# Varying a minibinder against a FeoA-like protein

A glycine, the residue with no side chain, marks the corner of this binding site where a strand gives way to a helix. It belongs to our target, a ferrous iron transporter FeoA-like domain-containing protein, paired here with an 81-residue minibinder.

Target sequence: MVVSLTDIKSGSKVRVARIRGGLGIRQRLSCLGIHPGDIMLLQKSGFMKGPVLVNIHGNQVALGRGIATKILVEVE

Starting binder: DLERRFERYLEEMERRYGVDLSLVRDEDGNYDIIIRDLLAARGARRGMSPEQRETSRERLARIDEEAQRMLEQLLREAAQQ

The two are predicted to dock like this:
């Protein structure tokens, strides 16, 4: 099941399935190591409000909700 | 102009808080922010701990809130001119 990152509960391990959005967003996410196939640990969902917190390749990253909505994932 | 003003603000925040801040503009002209915590990465090799997660959460949420307020102010100023 592929869903938006913003729909994932805290503590989940997810695999990036697709990234929606323009080249600028995808390029910036690529610089962070966020590509289809990459694994992220969701530390704080931001389900209600605030940024979505993930750990990717050992980096703690806060993603604005607009960006996080465009990252489609599958729960591992 | 707006991006230049915000960039100067981001440089100060990065120095003050030990983070890497990015302003991203989507195809619809909306802005959003990505923050990477440089201090946590410096101390951690891999994975995360409950303590590390809570500390990073508080820092990143506060920094995001501050950055979002400044962005909103700059966008409002630009729209009124």
């Amino acid at each position: 099941m592929v869903v938006s990152l913003t729909d994932i509960k805290s503590g989940s391990k997810v695999r990036v399935a697709r990234i929606r959005g323009g080249l600028g967003i995808r390029q910036r996410l690529s610089c962070l190591g966020i590509h289809p196939g990459d694994i992220m640990l969701l530390q704080k969902s931001g389900f209600m409000k605030g940024p979505v917190l993930v750990n990717i390749h050992g980096n703690q990253v806060a993603l604005g909700r607009g960006i996080a909505t465009k990252i489609l994932v599958e729960v591992e | 102009d707006l991006e230049r003003r915000f960039e100067r603000y981001l440089e100060e925040m990065e120095r003050r808080y030990g983070v890497d801040l990015s302003l991203v503009r989507d195809e619809d002209g909306n802005y959003d922010i990505i923050i990477r915590d440089l201090l946590a990465a410096r101390g951690a090799r891999r994975g995360m701990s409950p303590e590390q997660r809570e500390t990073s959460r508080e820092r990143l949420a506060r920094i995001d809130e501050e950055a979002q307020r400044m962005l909103e102010q700059l966008l409002r100023e630009a729209a009124q001119q």

The structures, and every verdict on whether binding rises, falls or holds, are computed rather than measured.

The binder's second strand runs along the target from Q60 to that glycine, G64, while its first strand and third helix cover the surface on either side. Each mutant is compared with the parent, the best design so far.

1. Is E27D likely to hurt the interaction? Binder E27 sits in a loop against target G22. No, predicted binding stays about the same, and the parent is kept. The shorter aspartate retains the charge and hydrogen-bonds to the G22 backbone.

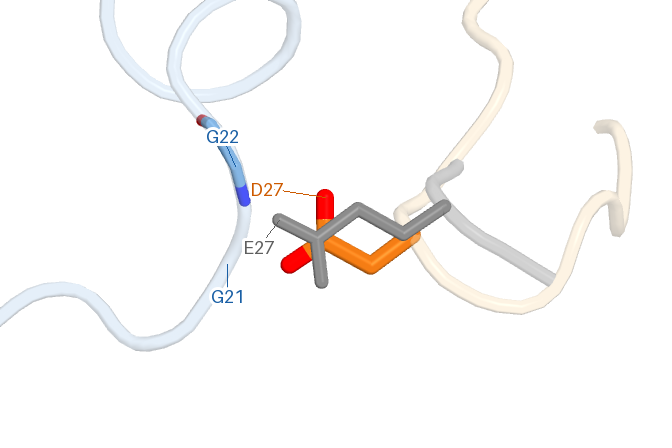
E27D beside target G21 and G22, with the old side chain gray, the new one orange and target residues blue. Only one of the repeated predictions is pictured each time, with dashes for its possible hydrogen bonds; some don't hold up in repeat predictions, and the text doesn't count them.

2. Is G43L, at a position in the binder's second helix with no lasting target contact, harmful or helpful? Helpful, the prediction says, and it joins the parent. The leucine makes no lasting contact either. Elsewhere, binder R57 picks up target Q43, and binder E27 leaves target G22. These shifts offer no clear explanation, but leucine favors helices far more than glycine does and may steady the fold.

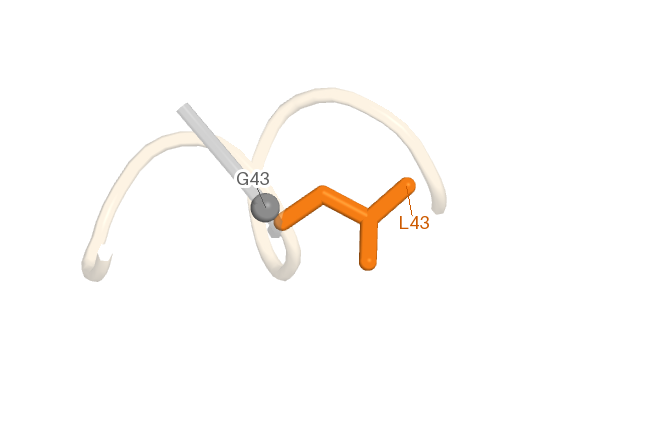
G43L, with no target residue near enough to draw.

3. Is the D32R mutant a weaker or stronger partner? D32, on the binder's second strand, touches target G64 and I67 and hydrogen-bonds to the backbone of G66 and I67. Much weaker, by prediction, and no reliable pose emerges. Those backbone groups lie at the start of a target helix, where exposed amides welcome a negative charge. Long, positive arginine is probably a poor match.

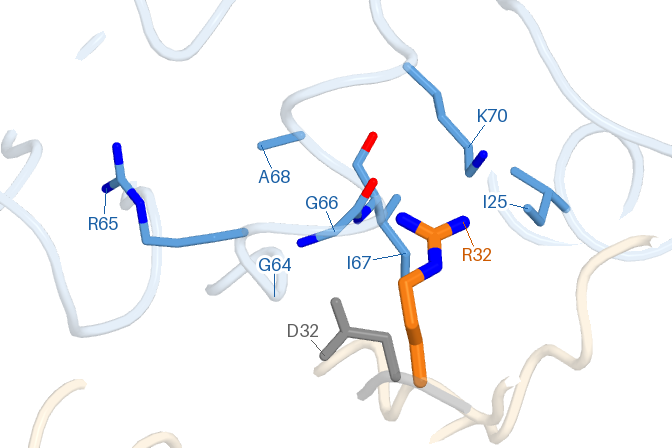
D32R overlaid on the parent's pose, with target I25, G64 through A68, and K70.

4. Does binding drop with D32A, which trims the same helix-facing aspartate to a methyl group? Yes, predicted binding drops steeply. Alanine still touches target I67, but the hydrogen bonds and the G64 contact are gone. Since alanine adds neither bulk nor positive charge, the aspartate's own interactions appear to matter.

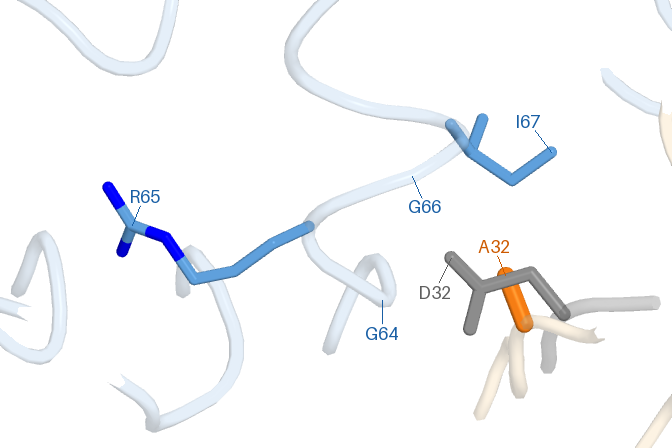
D32A beside target G64, R65, G66 and I67.

5. Would I35L/R57I hurt the interaction? Binder I35 pairs its backbone with target A62, while R57, on the third helix, rests against target Q43 and L53. Yes, it is predicted to hurt badly. The binder cannot be placed with confidence, and this mutant alone cannot tell us which substitution is responsible.

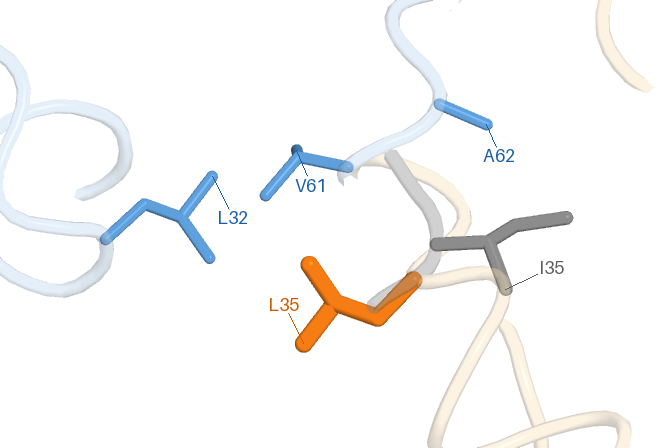
The I35L substitution with target L32, V61 and A62.

6. Is I35L alone, at that backbone pairing with target A62, harmful or helpful? Very harmful in the prediction, again without a dependable pose, so it could account for the previous result by itself. Leucine can make the same backbone bond, but isoleucine branches at its beta carbon, which favors strands and may hold this one in shape.

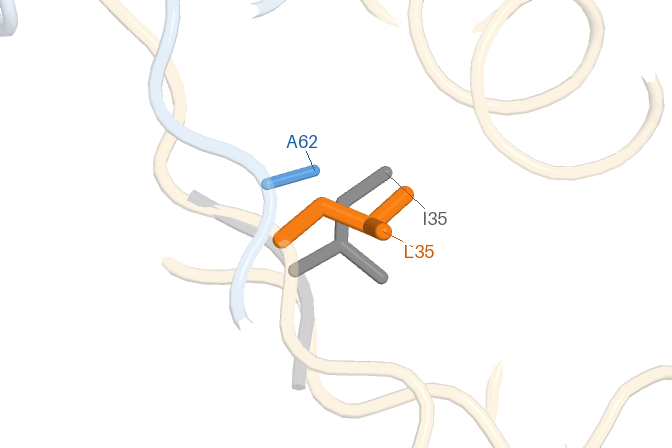
I35L beside target A62.

7. Does D26W/S56L make a weaker or stronger partner? D26, on the binder's first strand, forms a salt bridge with target K70, and S56, on its third helix, touches target Q60. Far weaker, as modelled, with the pose left uncertain. Both substitutions put larger, greasier side chains beside polar partners, and either could be to blame.

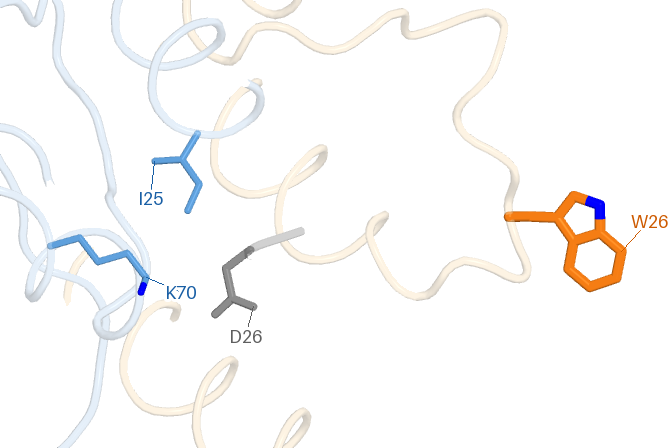
The D26W substitution overlaid on the parent's pose, with target I25 and K70.

8. Does binding fall with I34A? Binder I34 reaches from the second strand to target L32, L63 and I67. Yes, computed binding falls sharply, and no trustworthy pose remains. Alanine is probably too small to fill that hydrophobic patch, and it is also a poorer strand former.

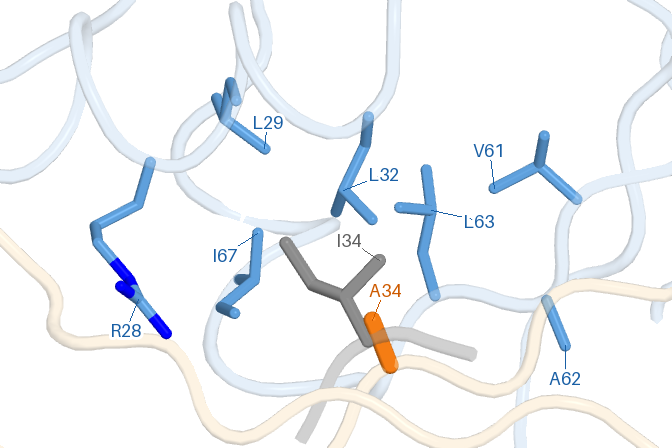
I34A among target residues including R28, L32, L63 and I67.

9. Is D32V/R57Q likely to damage the interaction? Binder D32 bonds to the backbone of target G66 and I67, and binder R57 lies against target Q43 and L53. Yes, the predicted damage is severe, and the pose is unresolved. Valine's side chain cannot accept hydrogen bonds, which fits the other D32 mutants, though R57Q may contribute.

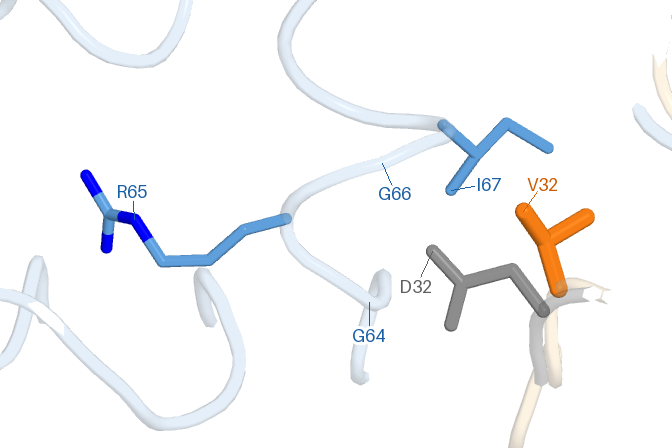
The D32V substitution with target G64, R65, G66 and I67.

10. Does D37T/R57L harm or help? Binder D37 pairs its backbone with target Q60, and binder R57 again starts against target Q43 and L53. It does great harm to predicted binding. With no reliable pose to inspect and two substitutions at once, the cause stays open.

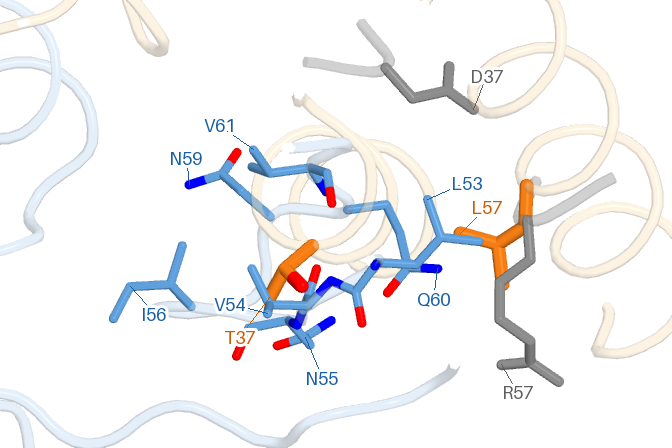
D37T/R57L overlaid on the parent's pose, with target residues including L53, N59, Q60 and V61.

11. Is the D64A mutant a weaker or stronger partner? D64, on the binder's third helix, leans on target P51. Stronger, according to the prediction, so D64A is carried forward. Alanine keeps the P51 contact, binder Q68 joins it there, and binder D26 reaches target I25, while binder S22 and R36 lose some packing. A methyl group probably suits proline's nonpolar ring better than a charge does, and alanine also favors the helix.

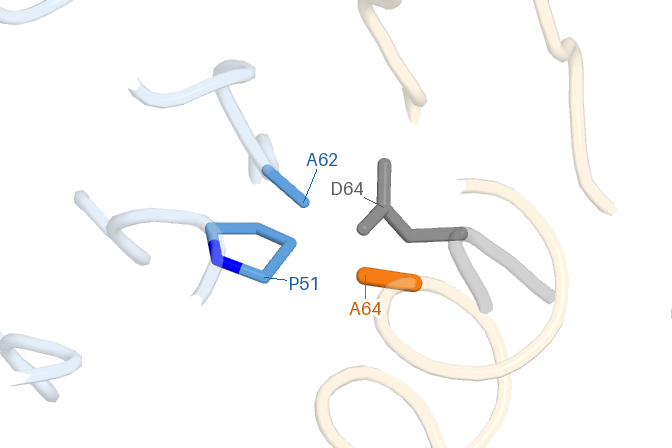
D64A beside target P51 and A62.

12. Does binding drop with L10A/R57V? L10, in the binder's first helix, has no stable target contact, and R57 now touches only target Q43. No, predicted binding climbs, and both substitutions enter the parent. Valine keeps the Q43 contact, A10 stays out of the interface, and binder D37 gains packing against target Q60. Removing a positive charge near target K44 might help, but neither substitution is tested alone.

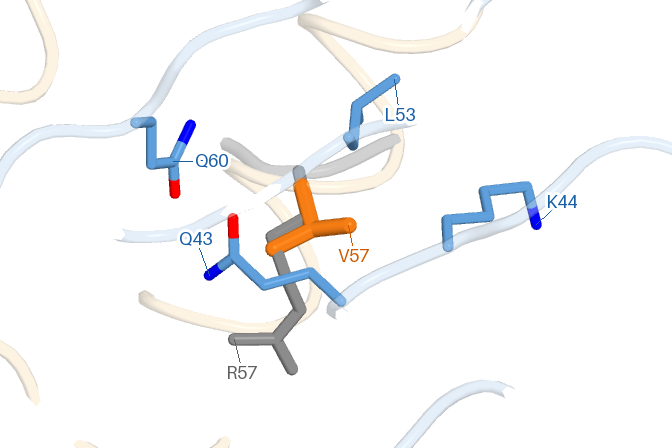
The R57V substitution with target Q43, K44, L53 and Q60.

13. Will L60F hurt the interaction? L60, on the binder's third helix, covers target L53, Q60, V61 and A62. No, binding is expected to stay much the same, and the parent stands. Phenylalanine touches the same residues, although binder S56 loses a hydrogen bond to target Q60. The patch seems to accept either large hydrophobic side chain.

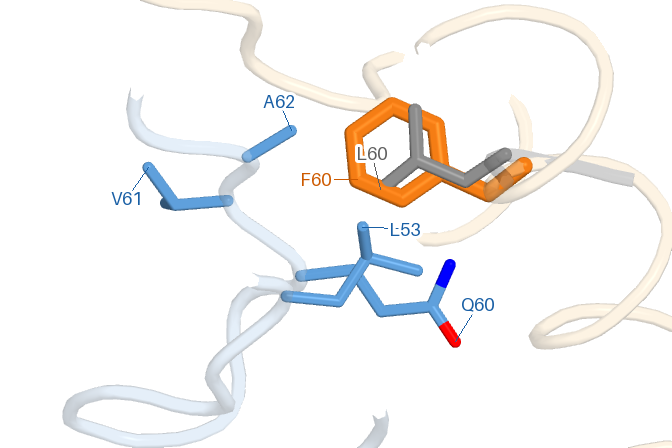
L60F with target L53, Q60, V61 and A62.

14. Is I33F, where the binder's backbone bonds to that of target G64, harmful or helpful? Neither, by prediction, so I33 stays. Phenylalanine preserves the bond and adds contact with target P51 and G64. The backbone pairing may count for more here than extra side-chain contact.

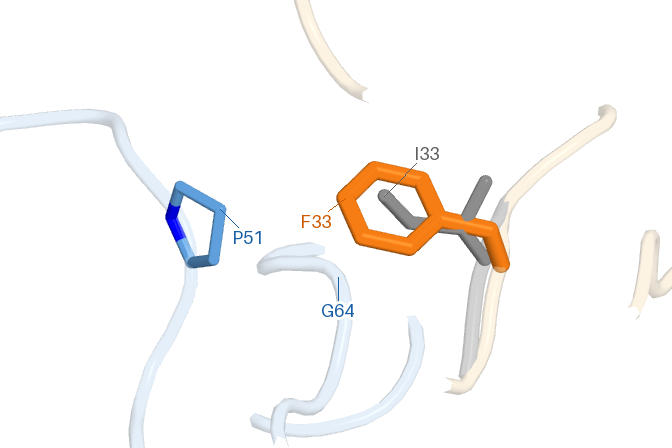
I33F beside target P51 and G64.

15. Is the E27N mutant weaker or stronger? In this parent, binder E27 touches target G21, hydrogen-bonds to the G22 backbone and forms a salt bridge with K70. Neither, as computed, and the parent remains. Asparagine only grazes G22, but binder D26 now bonds to that backbone and binder D28 pairs with target K70. The neighboring acids apparently compensate.

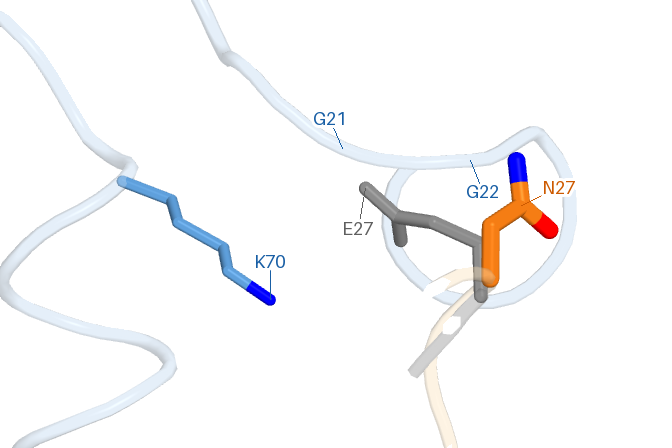
E27N with target G21, G22 and K70.

16. Does binding fall with D26V/E27D? Both binder acids pair with target K70, while D26 also touches target I25 and E27 meets target G21 and G22. No, modelled binding holds steady, leaving the parent in place. Those other contacts disappear, but V26 rests against K70, D27 keeps a salt bridge to it, and binder V57 gains target K44. One acid facing K70 may be enough.

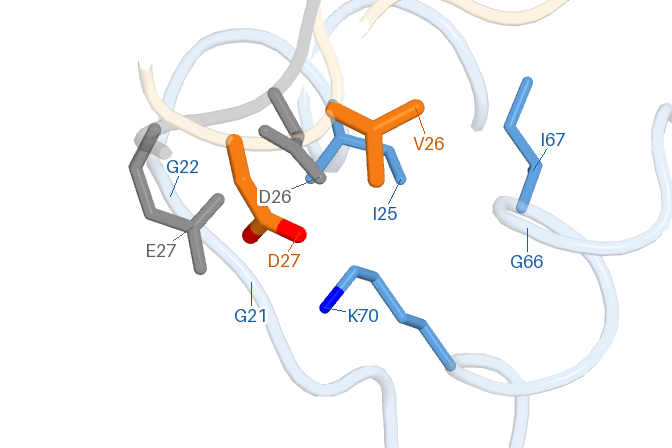
D26V/E27D with target residues including G21, G22, I25 and K70.

17. Is D37H likely to hurt the interaction? Binder D37 now holds target Q60 through backbone pairing, further hydrogen bonding and packing. Yes, predicted binding is weaker, so D37 is retained. Histidine keeps the hydrogen bonds but loses the packing, which suggests that its ring fits less snugly at this end of the strand.

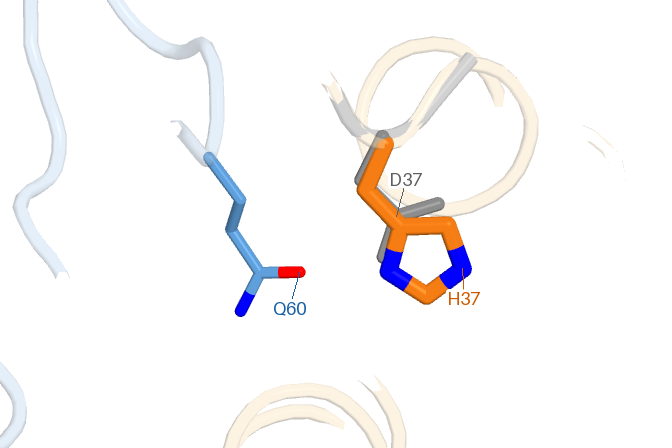
D37H beside target Q60.

The best design is mutant 12, which carries L10A/G43L/R57V/D64A and is predicted to bind far better than the start, with a confidently modelled interface.

Final binder: DLERRFERYAEEMERRYGVDLSLVRDEDGNYDIIIRDLLAARLARRGMSPEQRETSVERLARIAEEAQRMLEQLLREAAQQ

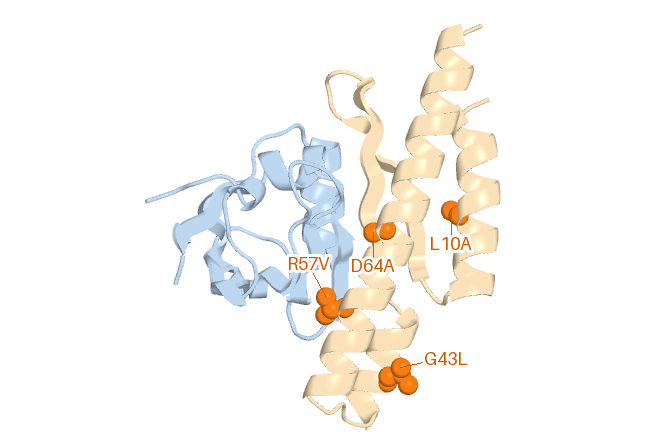
The final complex, with the target pale blue, the binder pale orange and side chains that differ from the start as orange spheres.

The predictions favor a binder whose strand pairs with target Q60, A62 and G64. Along that binder strand, they prefer aspartate at 32 to cap the target helix, a sizeable hydrophobic residue such as isoleucine at 34, isoleucine over leucine at 35, and aspartate at 37. On the third helix they favor alanine at 64 against target P51 and accept leucine or phenylalanine at 60. Leucine beats glycine at binder position 43, while the support for valine at 57 comes only together with alanine at 10.

Binder positions 27 and 33 have some freedom, as does 26 when an acid remains near target K70. The predicted changes to avoid are replacing D32 or D37, shrinking I34, moving the branch of I35, and adding bulk at 26 and 56 together.